Student: The target is a CdiI immunity protein domain-containing protein: MIDLEAIEPVHAELRPVYDRVLRTFSVQLWKDGEPGGIHGLTDNFRYADEPLEAIDAFLAERGVRALTGDEAVLLYAGLVHAKGGPDWEIFQMQLAAAEQL

The starting design is an 88-residue minibinder: HLVEKAEKIVNTLSPLFEPIAAPLREAGDDEGVENARRQSHFLMKVALEKLIEQAKANGEDPGDIATVERILAAATRRHEIQTALAQQ

Here is the predicted structure of the unmutated complex.
Amino acid sequence: MIDLEAIEPVHAELRPVYDRVLRTFSVQLWKDGEPGGIHGLTDNFRYADEPLEAIDAFLAERGVRALTGDEAVLLYAGLVHAKGGPDWEIFQMQLAAAEQL
Amino acid sequence: HLVEKAEKIVNTLSPLFEPIAAPLREAGDDEGVENARRQSHFLMKVALEKLIEQAKANGEDPGDIATVERILAAATRRHEIQTALAQQ
């Protein structure tokens, strides 16, 4: 399953990735259907919030605008979902409460 | 009004963590506890940031905005301390 994130002004897509062997998160950038880089490839991101801290700088270096708050939530959710299991179930519970606000 | 909204966000989201964390802790799932804690903080942070952004766009009272920013800063400080402790 591929989570698609549309980032303007180019047709950019962020694909959240979880490596089950390394137990690390990363984010693949695709620009106009071509590989644009991997955020976190060697950073050993253990938790889903870690890739979010430097994502804007990674995108800026590659000519892509910063994420909006809503886009950051979608990326975070995509990372948690890529890992799946209990973390995903717990996130859905907490998100449901947050959405009632 | 704005500060009341921020307080409602904190009062709604803060109590969610411990009921989730307790059974994970009992099972010895320290990674699961840390994941749940980070998820709770992330949701708190984005809700408060959204509220601040909307308040600025609406031209709400600068003093009230500053109060909400301090609430967000306190949540961020707590998260940083808890993250550092979890890494020991």

How does it sit?

Tutor: All structures and binding effects here come from predictions of the complex, not from measurements. Binder helix 1 lays nonpolar side chains along the target from I90 to L101. Helix 2 covers target V73, Y76 and F91, with salt bridges on either side.

Student: What does E34T+R38I do? Both helix 2 residues touch target Y47, and R38 forms a salt bridge with target D49.

Tutor: It is computed to be strongly unfavorable. Both replacements still touch Y47, but I38 meets D49 without a charge, so the lost bridge is a plausible cost.

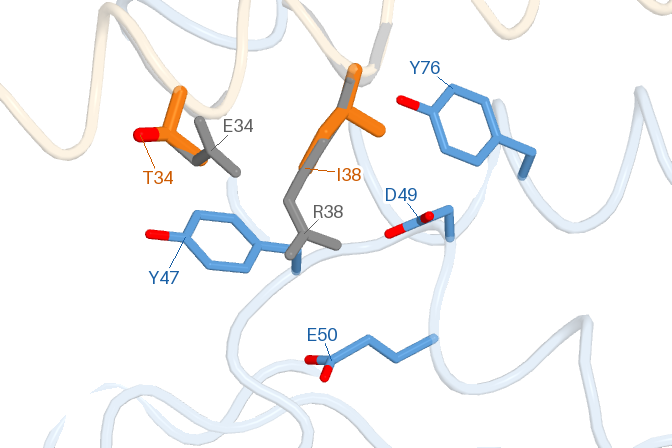
E34T+R38I near target Y47 and D49, with old side chains gray, new ones orange and target residues blue. Here and below, any dashes link polar atoms that lie close in one sampled model; the text goes by what most predictions agree on, which may be fewer bonds.

Student: And N35S+V46A? In helix 2, N35 touches target Y47 and hydrogen-bonds to target D87, while V46 rests against target V73.

Tutor: The predicted effect is positive, and this variant becomes the incumbent. S35 keeps both interactions, while A46 only grazes V73. Serine may supply the bond with less crowding, though neither substitution is tested alone.

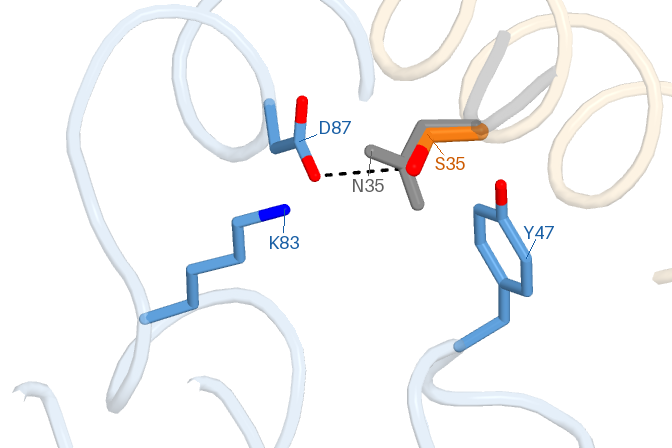
N35S beside target Y47, K83 and D87.

Student: What about K8V+L24V+E34M? In helix 1, K8 contacts target L101 and L24 skims target I90; E34 lies against target Y47.

Tutor: The predicted effect is strongly negative. V8 nearly loses L101, while the other two keep their partners. Shortening position 8 or removing the charges could be responsible.

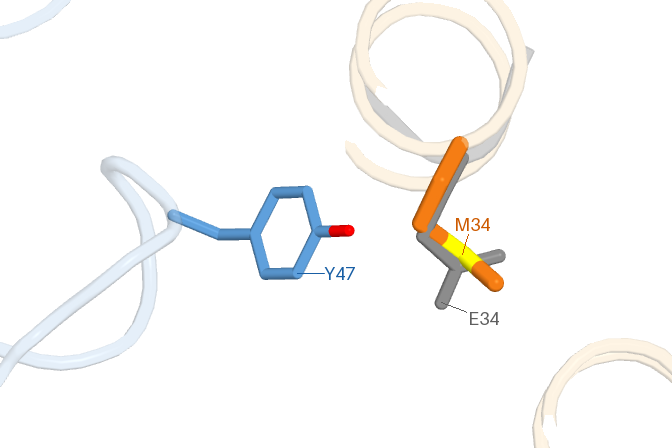
E34M beside target Y47.

Student: And Q82E, in helix 3, where the glutamine has no lasting target contact?

Tutor: It is computed to be about neutral, so the incumbent stays. Glutamate doesn't engage the target either.

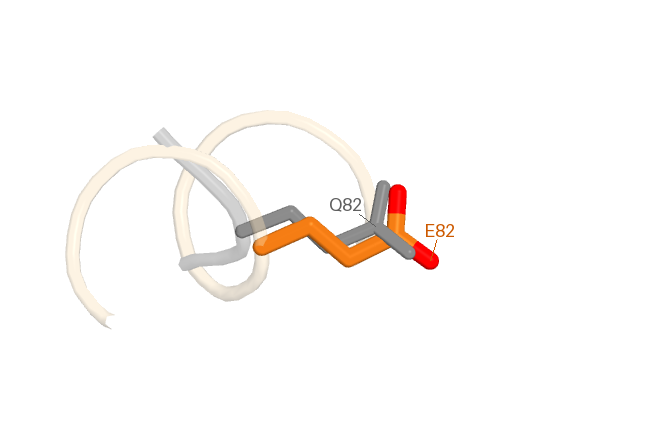
Q82E, with no target residue close enough to draw.

Student: How does I9N+L16I+R38K fare? I9 touches target L101, L16 brushes target Q94 and A97, and R38 pairs with target D49.

Tutor: It is computed to be highly unfavorable. K38 keeps the bridge, I16 meets A97 and N9 still touches L101, but binder L13 loses A97 and L101. Polar asparagine may suit that nonpolar patch poorly.

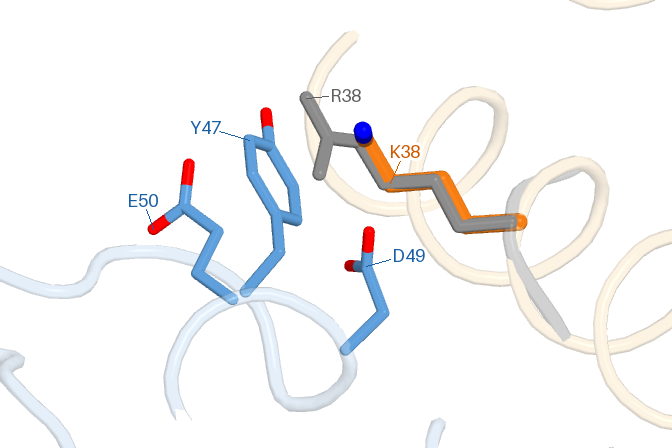
R38K near target Y47, D49 and E50.

Student: And L13Y+Q39T? L13 contacts target A97, A98 and L101. Q39 touches target Y76 and F91, and hydrogen-bonds to Q94 and the backbone of D87 and F91.

Tutor: The prediction is a large negative effect. Y13 retains only A98, and T39 bonds to Y76 instead of glutamine's partners. Threonine is probably too short for that network, and tyrosine may be too bulky.

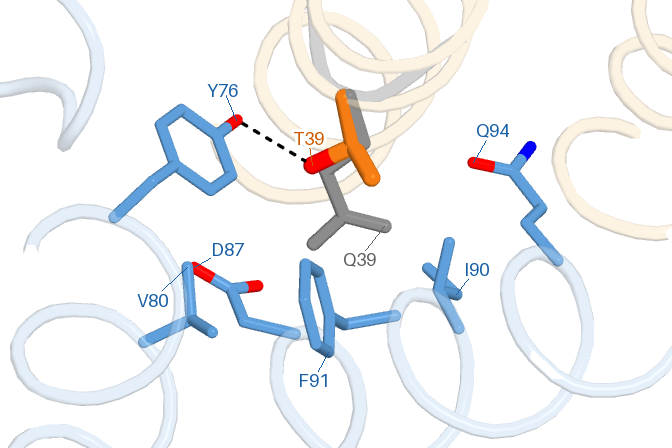
Q39T among target Y76, D87, F91 and Q94.

Student: What of M44Q, at a helix 2 position with no stable target contact?

Tutor: It is computed to be favorable and joins the incumbent. Q44 makes no stable contact either, so the contacts don't explain the gain.

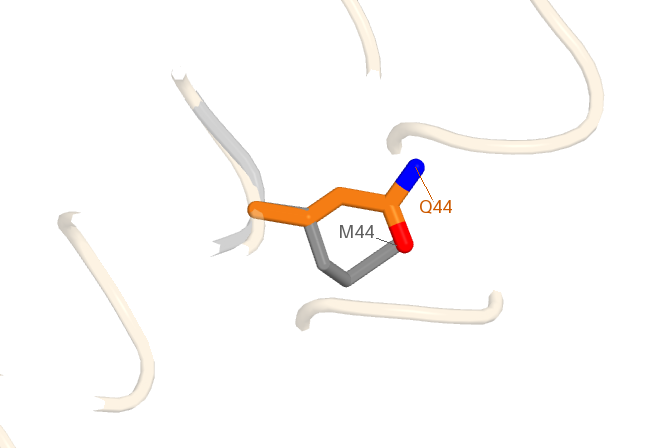
M44Q, with no target residue in drawing range.

Student: And I20L+F42L? I20, in helix 1, sits against target I90, M93 and Q94; F42, in helix 2, against target V73 and Y76.

Tutor: The predicted effect is strongly negative, and the binder cannot be placed reliably. Both sites remain hydrophobic, suggesting that shape matters at one or both.

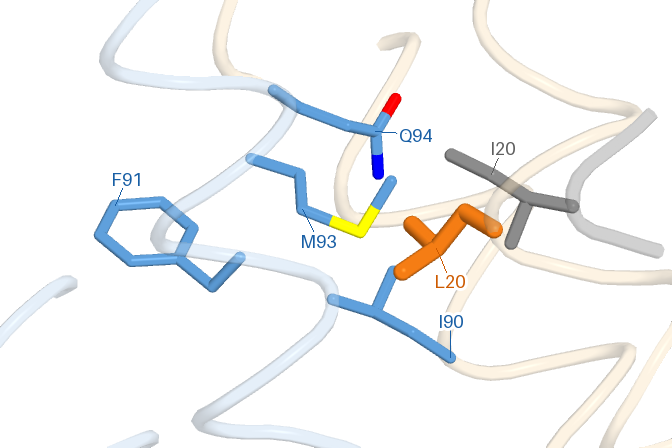
I20L laid onto the earlier design's pose, near target I90, M93 and Q94.

Student: What about S40Q+F42Y? S40 grazes target Q94, and F42 covers target V73 and Y76.

Tutor: This pair is computed to be very unfavorable. Q40 still only grazes Q94. Y42 adds target L52 and a hydrogen bond to the target's A72 backbone, but helix 1 loses contacts with target M93 and L101. Accommodating the hydroxyl may shift the binder.

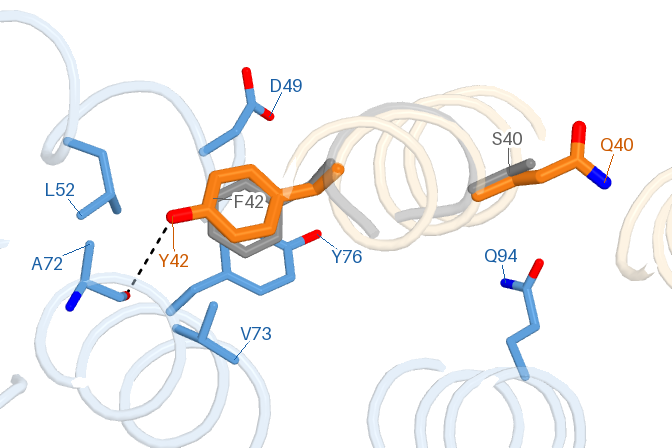
S40Q+F42Y with target L52, A72, V73, Y76 and Q94.

Student: And V33T? This helix 2 valine has no persistent target contact.

Tutor: A large negative effect is predicted. T33 stays off the target, while binder L24 gains target I90 and binder L13 loses target A97. These small shifts offer no clear explanation.

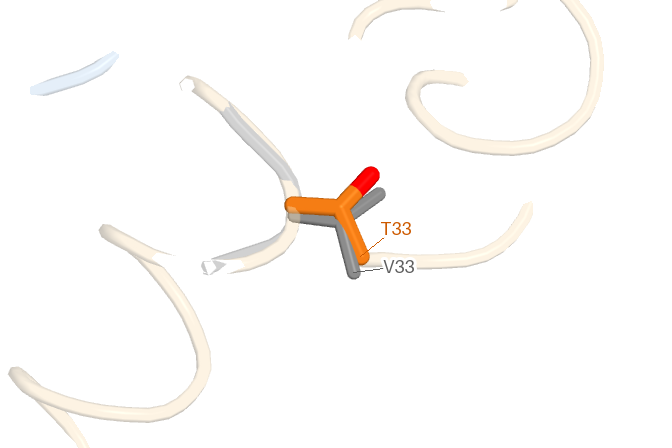
V33T, with no target residue near enough to show.

Student: What happens with E34M+S35Y+R38L? E34 touches target Y47, S35 bonds to target D87, and R38 bridges to target D49.

Tutor: It is computed to be strongly unfavorable, with no dependable binding arrangement. Replacing this polar cluster with more hydrophobic side chains probably leaves the target's carboxylates without partners.

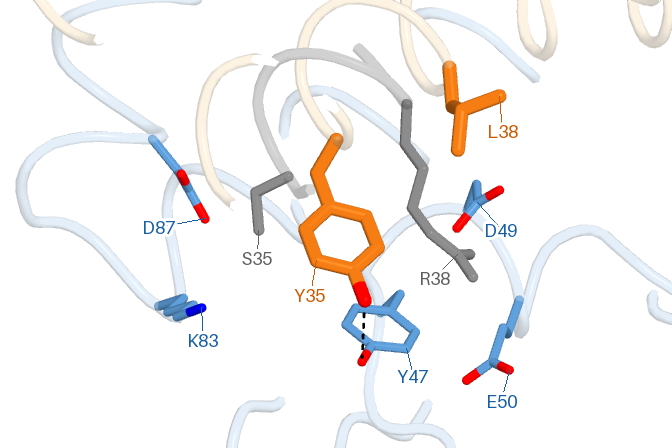
S35Y+R38L near target Y47, D49 and D87.

Student: And E31D+G32L+S40K? In helix 2, E31 bridges to target R23 and K83 and touches Y47. G32 and S40 just brush target D87 and Q94, respectively.

Tutor: The predicted effect is roughly neutral, leaving the incumbent in place. D31 bridges to target R46 and K83 and bonds to Y47, L32 reaches target P86, D87 and I90, and K40 remains marginal. Binder L13 loses target A97 and L101, perhaps offsetting the gains.

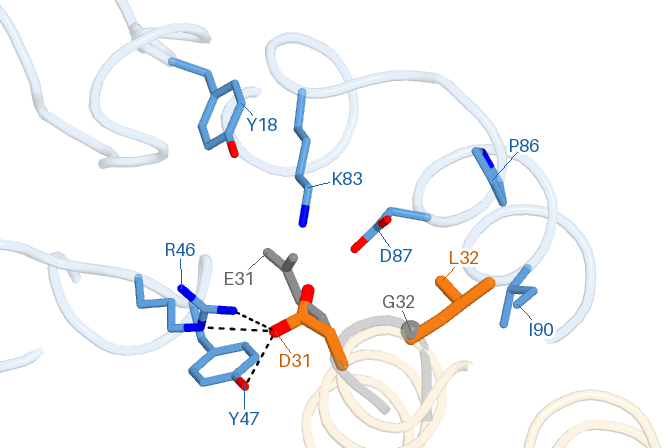
E31D+G32L among target R46, Y47, K83, P86 and I90.

Student: What does F42R do, replacing the ring against target V73 and Y76?

Tutor: It is computed to be highly unfavorable, and no trustworthy placement emerges. This largely nonpolar patch probably cannot compensate for burying a charge.

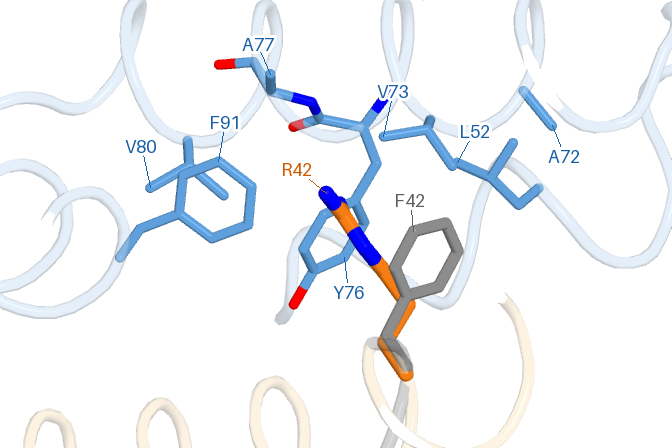
F42R laid onto the earlier design's pose, near target L52, V73 and Y76.

Student: And A27D+E31D+G32L? A27, in helix 1, has no regular target partner; E31 pairs with target R23 and K83, and G32 skims target D87.

Tutor: The predicted effect is very negative. D27 stays off the target, D31 bridges only to target R46, and L32 meets target P86 and D87. Binder I20 loses target I90. Since E31D+G32L is tolerated alongside S40K, adding A27D or omitting S40K likely makes the difference.

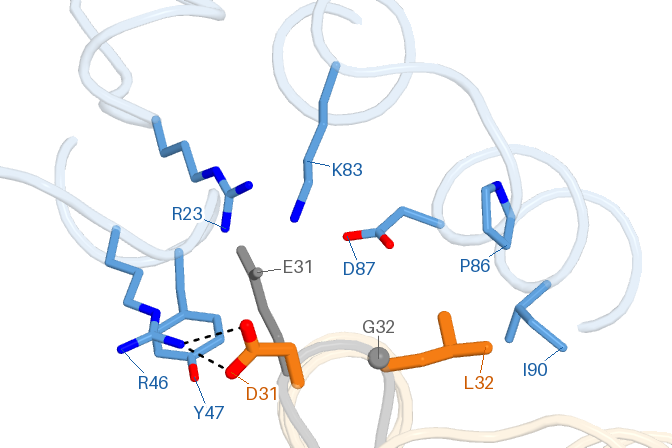
E31D+G32L near target R23, R46, K83, P86 and D87.

Student: What about P19E+V33T+I52R? P19 is in helix 1, the others are in helix 2, and none consistently touches the target.

Tutor: This variant is computed to be favorable and becomes the incumbent. The new residues remain off the target, though binder L16 now rests against target Q94. Replacing proline may steady helix 1, but that substitution isn't isolated. V33T, very unfavorable alone, is carried forward in this company.

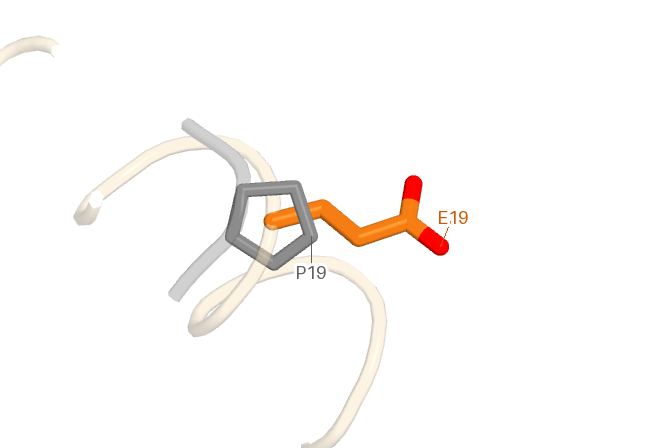
P19E, with no target residue close enough to appear.

Student: And L13I+S35V? L13 spans target A97, A98 and L101; S35 touches target Y47 and bonds to D87.

Tutor: The effect is predicted to be strongly negative. I13 keeps only L101, V35 touches both partners without the bond, and binder E31 loses its bridges to target R23 and K83. The missing hydroxyl and altered branching could both contribute.

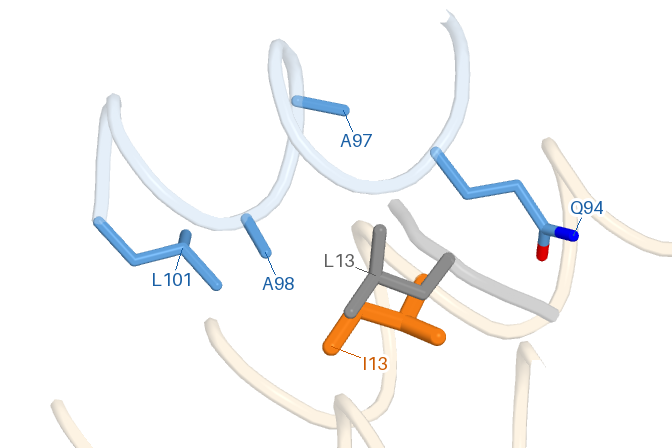
L13I beside target A97, A98 and L101.

Student: How about K8Q+L16V, where K8 touches target L101 and L16 touches target Q94?

Tutor: Little change is predicted, and the incumbent stays. Both contacts survive and V16 adds target A97, suggesting some tolerance here.

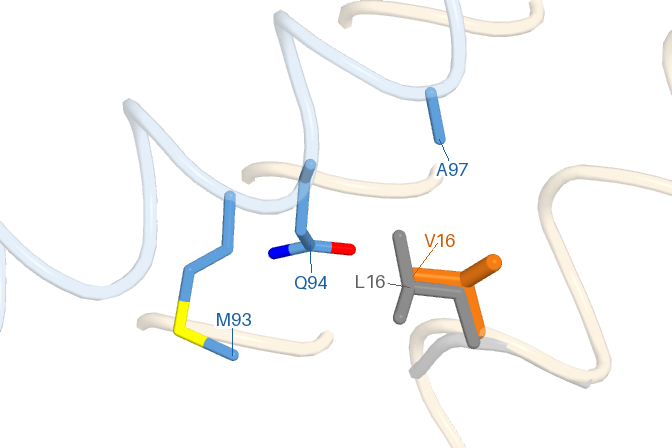
L16V near target M93, Q94 and A97.

Student: And L13Y+I20Y+Q39S? L13 and I20 line the target from I90 to L101, and Q39 bonds to target D87, F91 and Q94.

Tutor: It is computed to be strongly unfavorable. Y20 keeps isoleucine's partners, but Y13 holds only target A98, and S39 bonds to target Y76 instead. This echoes L13Y+Q39T, although the shared tyrosine prevents blaming the shorter residue 39 alone.

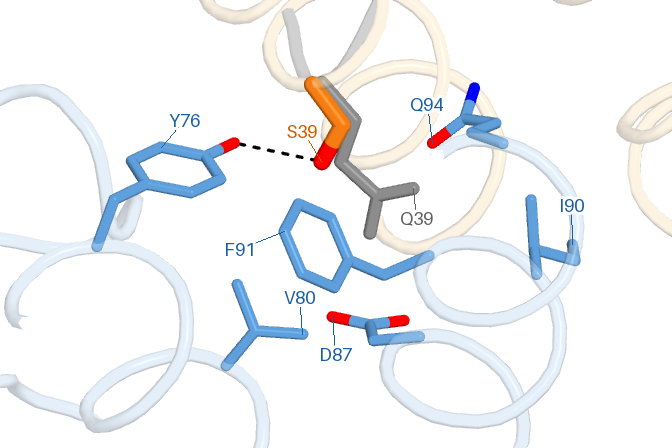
Q39S among target Y76, D87, F91 and Q94.

Student: Which design is best overall?

Tutor: The incumbent carrying P19E+V33T+N35S+M44Q+V46A+I52R, computed to be far more favorable than the start, with a confidently predicted interface: HLVEKAEKIVNTLSPLFEEIAAPLREAGDDEGTESARRQSHFLQKAALEKLREQAKANGEDPGDIATVERILAAATRRHEIQTALAQQ

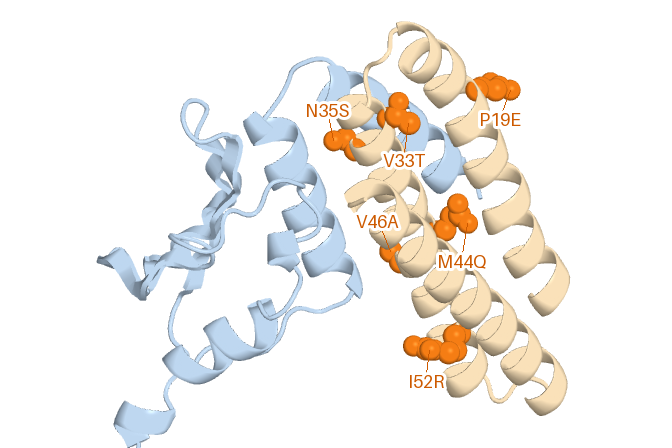
The final complex, with the target pale blue, the binder pale orange and side chains that differ from the start as orange spheres.

Student: So what does this target want from a binder?

Tutor: The predictions favor aliphatic I9, L13 and I20 along the target's I90 to L101 stretch. On helix 2, they favor phenylalanine at 42 against target L52, V73 and Y76, and a long, polar glutamine at 39 reaching the target backbone. Binder L43, never varied, covers target F91 and L95.

Around that center, they favor a small hydrogen-bond donor at 35 for target D87, and complementary charges: E31 for target R23, R46 and K83, R38 for target D49, and the unvaried K50 for target D70.

They disfavor a charge at 42, and variants that reshape 13 or 42, shorten 39, or make 35 or 38 nonpolar, though most of that evidence comes from combined substitutions. The predicted gains come from keeping the central contacts while changing residues at their edge or outside the interface.